# Shaping a minibinder against a Dyella SH3 domain-containing protein

The binder covers a largely nonpolar stretch of β-strands, bordered by loops, on an SH3 domain-containing protein from Dyella. Aromatic and aliphatic side chains line the face of these strands, and one edge offers backbone groups for hydrogen bonding.

Target sequence: MFKRLIAIVMFCVLPYLSAQASEESSVAQREDAPVLRAVLQSQCQSNNGYVILSSKAVAPGAAADIGGADESGAFDDLKRRNMSAVSLPGGLSCRGVQLREDKEIQAFSEPLHEVAGKISLGEGWKKMHESLPGATGWMSVSLPGYAPSRDVAVVYVVLHCGSLCGQGAYVYLHRINGQWKALVRFPVWVT

The starting design, a 63-residue minibinder, lays its first helix across that face, while a short strand and its N-terminal loop meet the edge.

Starting sequence: MRRPLIPLNWKLRFKMHMEVLEKQAKKAEEDGGKDPPEIQVLLPNGADDEEIEKKFNEALDSI

Co-folded model of the target and the binder:
């Protein structure tokens, strides 16, 4: 009698565990846009031009690996979610932010005049200003990483604002009353 | 060329940033969910542990 009850419970639990794992993946995907909108909020509210946001998520390189210092698990999740080429969710454009295909941004970052073996600094920036009046720079962001608690998130942010103007930082967010808020910025490099 | 900003005491700096994150989130919940400002504690690249703790304790006390 006891063994038959255990077998019935085991048959009922297997589909539930599979559905729970799929639900958790769906929850993470639904949270990405709200989290990224929270990271972009200050840029969206800017009255001083706009930035171009790459549609391709950026991953931190070795120089930006903060490793085990993040005991929340959010950074480990960020690394895992950004191991391969992935696209950002839609709906991130706003007054101060224009989402663009990554190939458009690459056209501005490549040297335009590698004639006779010469590379001139700032040629990509001149082309951007001519093609996109009002653009102040371009940026990339990672997909967010989440702590297992789902109350903490981290995003890697890269901003390019000129030939010698670039920065990388981690933005940490907390869920507060059901909404994601960007609370802490941890700079990790500049140019 | 990128210049790293991760100094030798970066683990202490990161731990203190996480304490700020946690205190701000708790305060915002206690204050009825008013939108807290983003906090960035600016430290010289050569700041020692004592200077780091002082600056972060000032930030924590402001919350």

All structures and binding outcomes here are computational estimates, and none has been measured. Each variant makes one edit to the running best and is compared with it.

## P4L

What happens when leucine replaces a rigid proline in the binder's N-terminal loop? Predicted binding stays about the same, and the starting design remains the running best. Pro4 only grazes the target's Val188 and Trp189, whereas leucine rests against its Ala63. A new contact, then, need not bring an advantage.

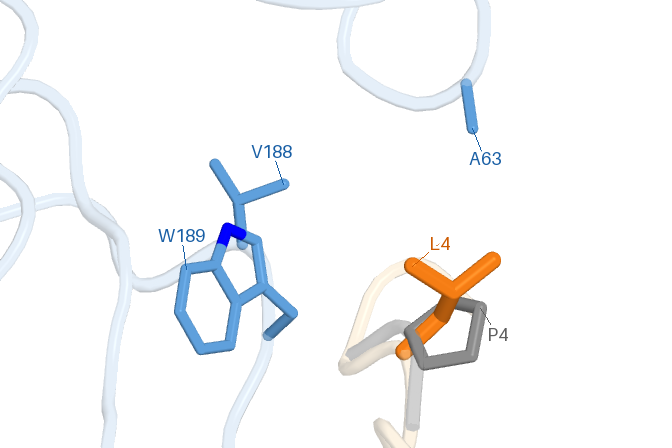
P4L, with the old side chain in gray, the new one in orange, and target residues Ala63, Val188 and Trp189 in blue. In every panel, a dashed line is a polar contact in that particular model; the discussion ignores those that don't recur across predictions.

## A28V

How does valine compare with alanine late in the first helix? It is expected to help, and A28V is carried forward. Both side chains touch the target's Ile176, but valine's extra methyl groups may fit that nonpolar neighbour more snugly. The backbone of binder Gly33 also gains a hydrogen bond to target Lys181, which could contribute.

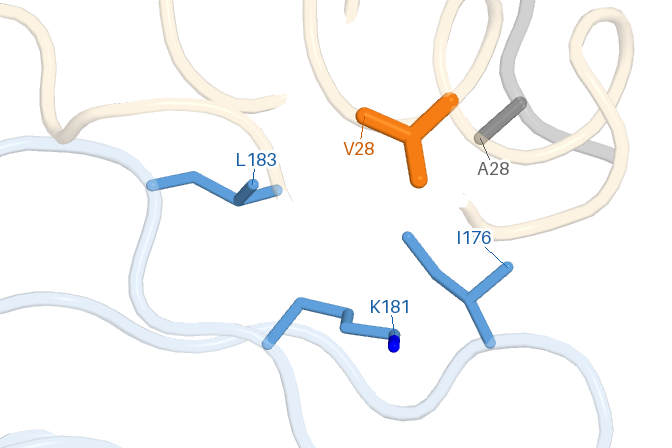
A28V beside target residues Ile176, Lys181 and Leu183.

## R2I

Does it matter whether the binder's second residue is charged or nonpolar? Here the prediction hardly moves, so Arg2 stays. Arginine and isoleucine both lie against the target's Trp189, and either may offer enough hydrocarbon surface for its ring.

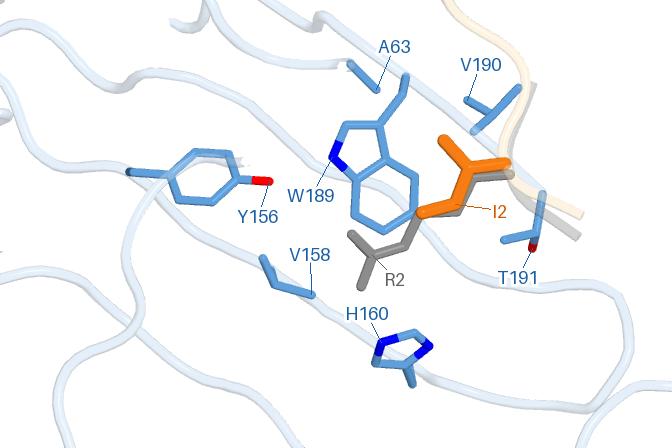
R2I with target residues including Tyr156, His160, Trp189 and Val190.

## H17I

What follows from exchanging histidine for isoleucine in the middle of the first helix? The result is a predicted gain, and H17I joins the running best. His17 touches the target's Val184 and Phe186, while isoleucine meets its Tyr172 and Phe186. A wholly nonpolar side chain plausibly suits this aromatic patch better than a polar ring.

The surroundings shift too. Binder Leu21 reaches target Val152, and binder Val41 pairs its backbone with target Arg185. The binder's Phe14 trades the target's Tyr172 and Phe186 for Phe75, so the benefit may reflect a wider resettling.

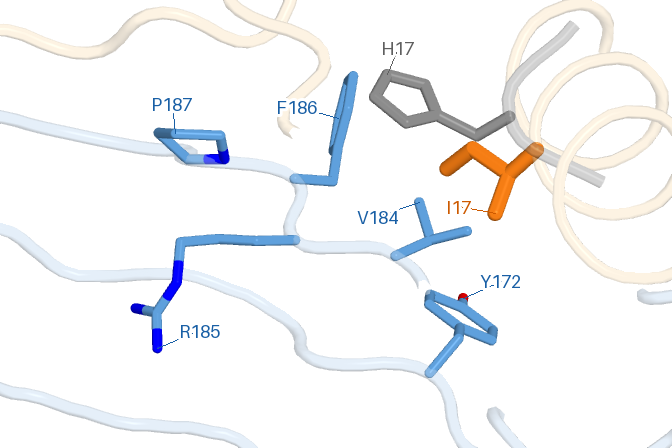
H17I among target residues including Tyr172, Val184 and Phe186.

## I39V

What does removing one carbon from the isoleucine in the binder's strand do? It has little effect on modelled binding, and Ile39 is retained. Both residues form main-chain hydrogen bonds with the target's Leu183 and Arg185. Valine, like isoleucine, is β-branched and comfortable in a strand, which probably preserves the pairing.

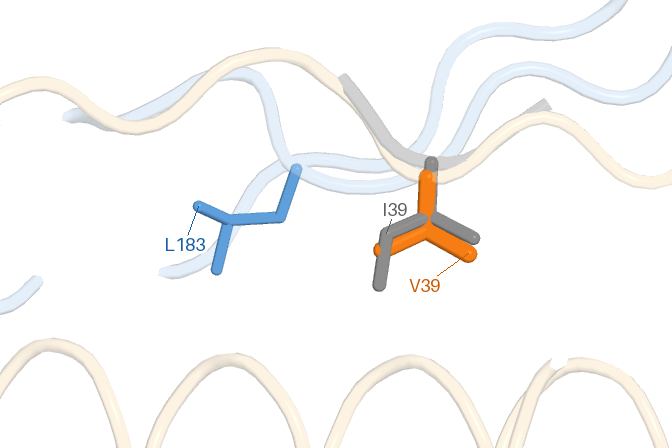
I39V next to target residue Leu183.

## L21V

How does the first helix respond when its Leu21 shortens to valine? Computed binding holds roughly level, leaving the running best unchanged. Leucine reaches the target's Val152, Tyr172, His174, Leu183 and Val184, of which valine keeps only Tyr172 and Val184. Binder Pro36 also parts from target Leu183. The contacts do not explain why these losses cost so little.

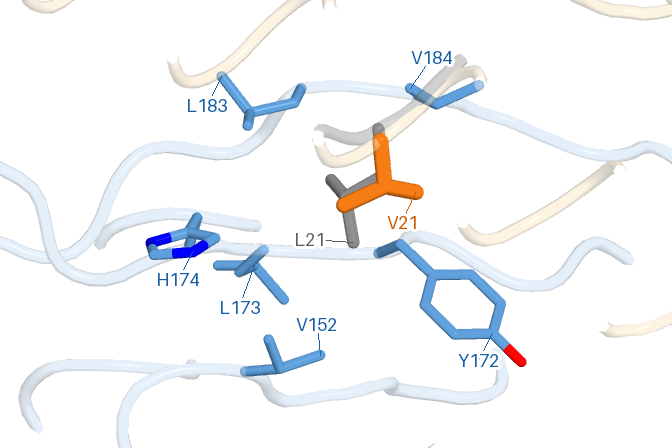
L21V with target residues including Val152, Tyr172, His174, Leu183 and Val184.

## R2I on the H17I/A28V background

What does isoleucine at position 2 do now that the binder carries H17I? This time it is expected to help, and the running best becomes R2I/H17I/A28V. Arg2 leans on target Trp189, yet Ile2 finds no lasting partner. The loop loosens, with binder Arg3 losing its backbone bond to target Val190 and binder Leu5 leaving target Pro187 and Trp189.

Meanwhile, binder Trp10 gains the target's Tyr170 and Val188, and binder Phe14 regains its Tyr172. The benefit may therefore come indirectly, from a better seated helix. The same edit can fare differently once another position changes.

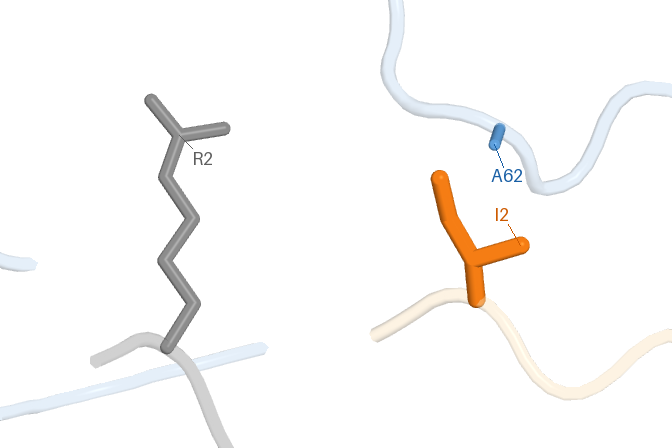
R2I near target residue Ala62, with the old binder laid onto the new pose.

## F14Y

What difference does a hydroxyl make on Phe14, in the binder's first helix? It brings a predicted loss, so phenylalanine stays. Both rings touch the target's Ile66, Ala69, Asp70 and Phe75, but tyrosine picks up Gly68 and loses Tyr172. Binder Trp10 also loses target Tyr170 and Val188, although the N-terminal loop recovers contacts. A hydroxyl needs room and a hydrogen-bonding partner, and this pocket may not accommodate it without displacing the helix.

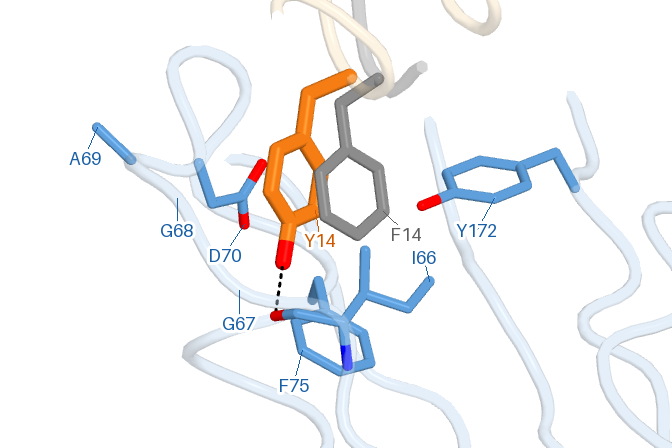
F14Y amid target residues including Ile66, Gly68, Asp70, Phe75 and Tyr172.

## I39D

How does aspartate fare in place of Ile39 in the binder's strand? It is expected to hurt badly and is set aside. Isoleucine's backbone bonds to target Leu183 and Arg185 disappear, and aspartate makes no stable contact in their place. Since valine keeps those bonds, the likely cause is aspartate's charge and weak preference for strands. Even a contact made by the backbone can depend on the side chain.

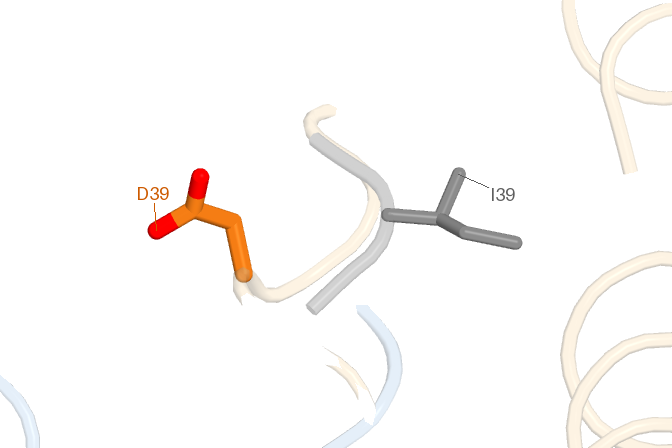
I39D, with the old binder laid onto the new pose and no target residue close enough to draw.

## R13V

What comes of swapping the long, charged Arg13 of the first helix for valine? A gain is predicted, and R13V enters the running best. Both residues touch target Phe186, but valine may cover its ring without bringing a charge to a nonpolar patch. Binder Arg3 also recovers its backbone bond with target Val190, and binder Leu5 returns to target Pro187, either of which may add to the effect.

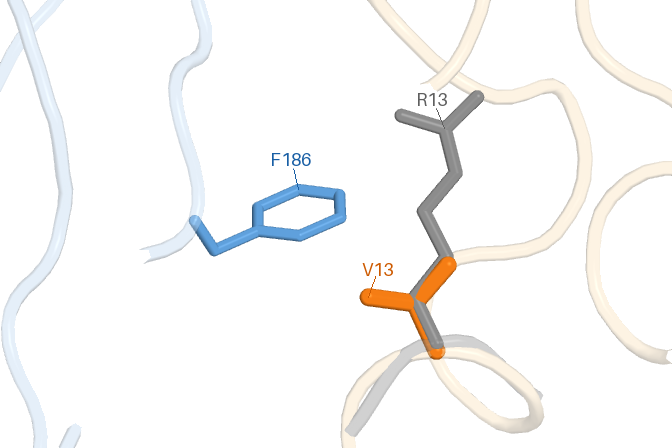
R13V beside target residue Phe186.

## A25T

Does a small polar side chain in place of the first helix's Ala25 change anything? Expected binding is much the same, and alanine stays. Threonine keeps the same target neighbours, His174 and Ile176. Binder Gln24 gains a hydrogen bond to the backbone of target Leu183, while binder Glu22 and Glu29 lose their respective contacts with His174 and Ile176. These changes may offset each other.

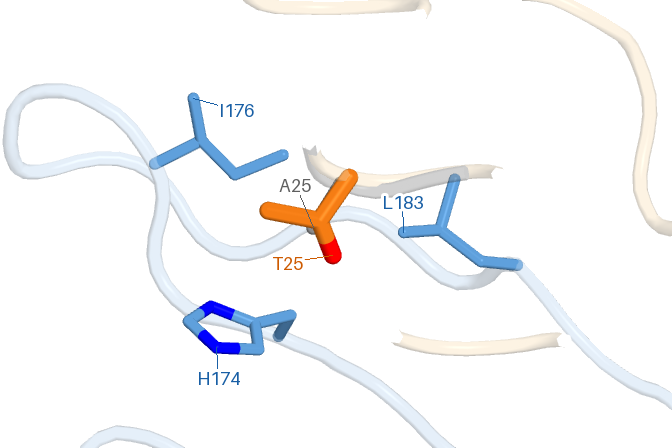
A25T with target residues His174, Ile176 and Leu183.

## W10M

What if flexible methionine replaces the bulky Trp10 early in the same helix? The variant is predicted to bind about as well, and it is not adopted. Methionine keeps tryptophan's contacts with the target's Ile66 and Phe186 but misses Tyr170 and Val188. The salt bridge from binder Lys11 to target Glu71 also goes. New contacts from binder Ile6 and Pro7, to target Val188 and Phe186 respectively, may compensate.

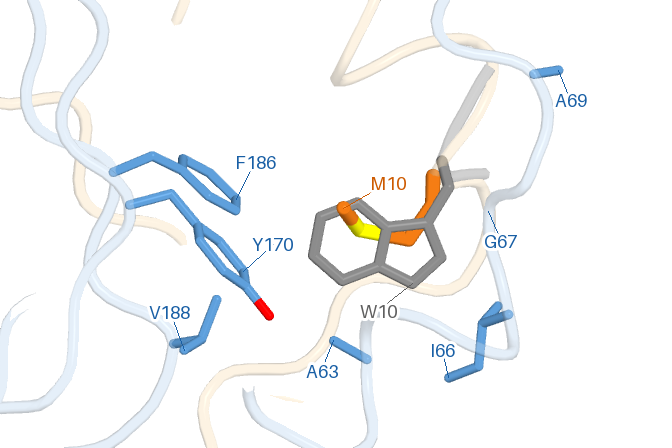
W10M among target residues including Ile66, Tyr170, Phe186 and Val188.

## A25V

How does valine, shaped like threonine but nonpolar, do at binder position 25? Neither gain nor loss is predicted, so Ala25 remains. Valine sits against target His174 and Ile176, as alanine does. Again binder Gln24 gains a hydrogen bond while Glu22 and Glu29 lose contacts, suggesting that this exchange follows from added bulk more than polarity.

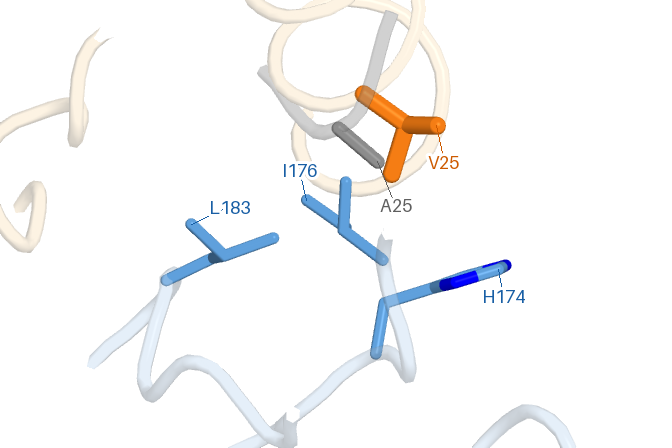
A25V alongside target residues His174, Ile176 and Leu183.

## E38Y

What is the effect of tyrosine in place of Glu38, just before the binder's strand? The edit is roughly neutral for predicted binding, and glutamate is kept. Both touch the target's Ala182, Leu183 and Arg185. Tyrosine gives up the salt bridge to Arg185, but reaches target Val171 and hydrogen-bonds to the backbone of target Val39, apparently an even trade.

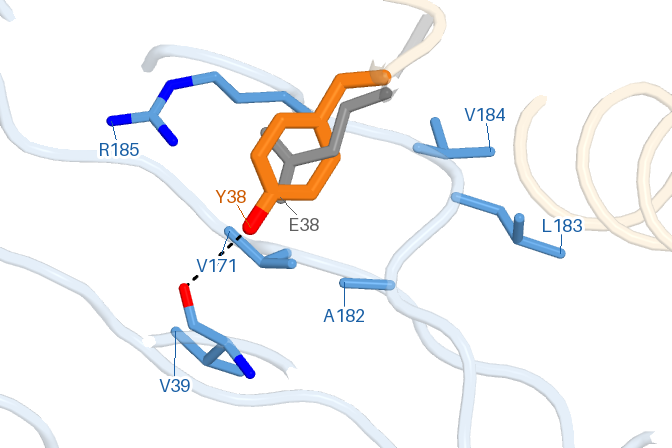
E38Y with target residues including Val39, Val171, Ala182 and Arg185.

## D35K

What happens when the charge at binder loop position 35 is reversed? Modelled binding barely changes, and the running best keeps Asp35. Aspartate forms a salt bridge with target Lys181 and a hydrogen bond with target Gln41. Lysine loses both, yet still lies along Lys181 and bonds to the backbone of target Ala182. Its flexibility may let it keep the like charges apart.

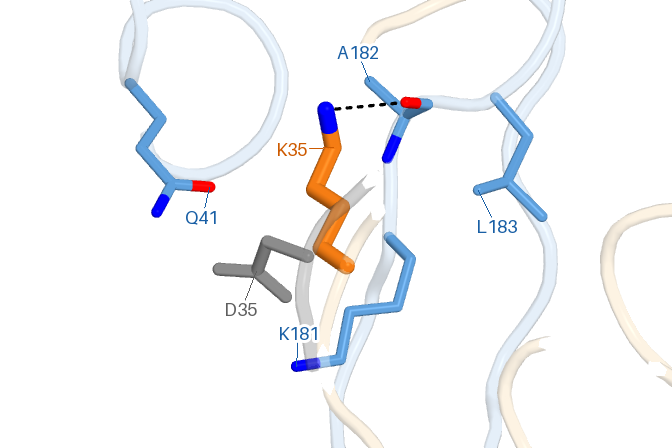
D35K near target residues Gln41, Lys181, Ala182 and Leu183.

## A25E

How does a negative charge fare at position 25 of the first helix? It leaves expected binding about level and is not carried forward. Glutamate retains alanine's contacts with target His174 and Ile176, perhaps through its hydrocarbon stem. As with threonine and valine, binder Glu22 and Glu29 lose their hold on those residues, while here binder Ile17 gains target Val184.

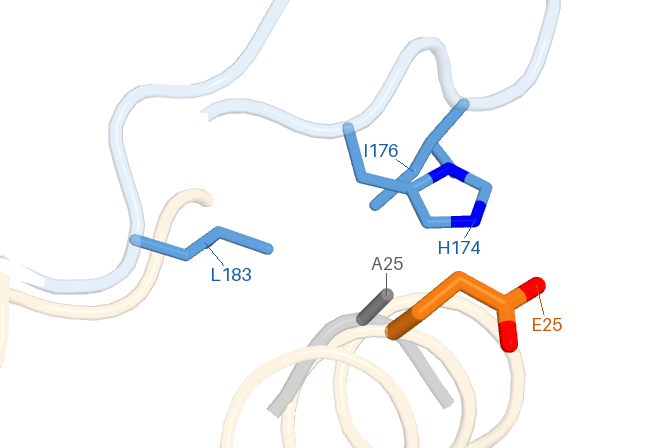
A25E beside target residues His174, Ile176 and Leu183.

## E22R

What does arginine do in place of Glu22 on that helix? The prediction is essentially unchanged, and glutamate stays. Its hydrogen bond to target His174 is lost, and arginine finds no consistent partner. Together with the variants at position 25, this suggests that the bond contributes little.

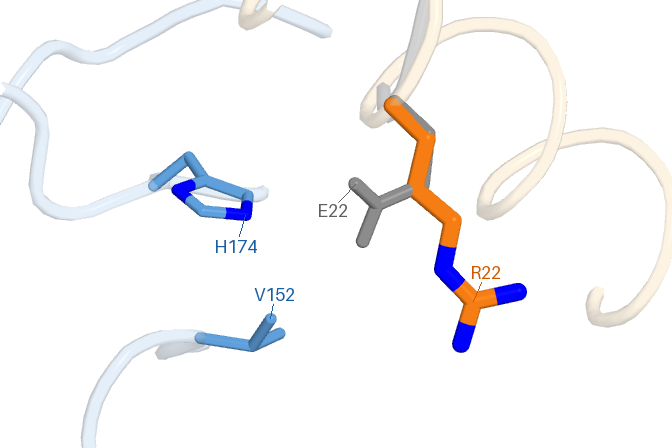
E22R with target residues Val152 and His174.

## R2I/R13V/H17I/A28V

The best design overall carries R2I/R13V/H17I/A28V. It shows a large predicted gain over the start, and its interface is modelled with confidence.

Final sequence: MIRPLIPLNWKLVFKMIMEVLEKQAKKVEEDGGKDPPEIQVLLPNGADDEEIEKKFNEALDSI

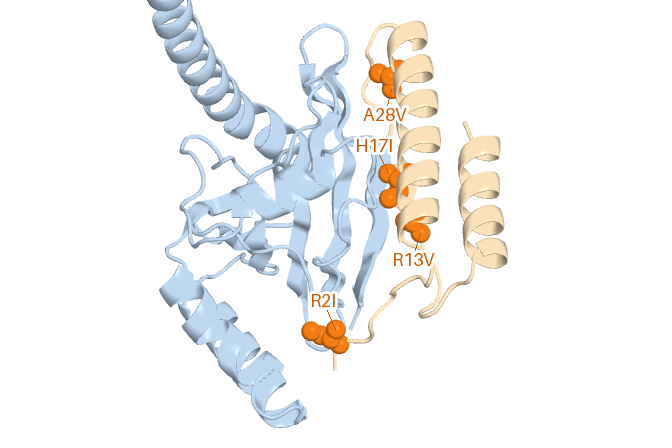
The whole final complex, with the target in pale blue, the binder in pale orange and the side chains that differ from the start as orange spheres.

What, then, does this target want from a binder? The predictions favor a nonpolar helix face over its strands. That means aliphatic side chains at binder positions 13, 17 and 28: valine against target Phe186, isoleucine against Tyr172 and Phe186, and valine against Ile176. At binder position 14, they favor phenylalanine in the pocket by target Ile66 and Phe75. The binder's Trp10 and Leu21 broaden this face, though somewhat smaller nonpolar residues are tolerated at each.

Along the edge, the predictions favor backbone pairing with target Leu183 and Arg185, supported by isoleucine or valine at binder position 39. Isoleucine at position 2 is expected to help only in context, here with H17I present. Binder positions 4, 22, 25, 35 and 38 accept the replacements tried without predicted benefit. The changes to avoid are a hydroxyl on the ring at position 14 and, above all, aspartate at position 39 in the pairing strand.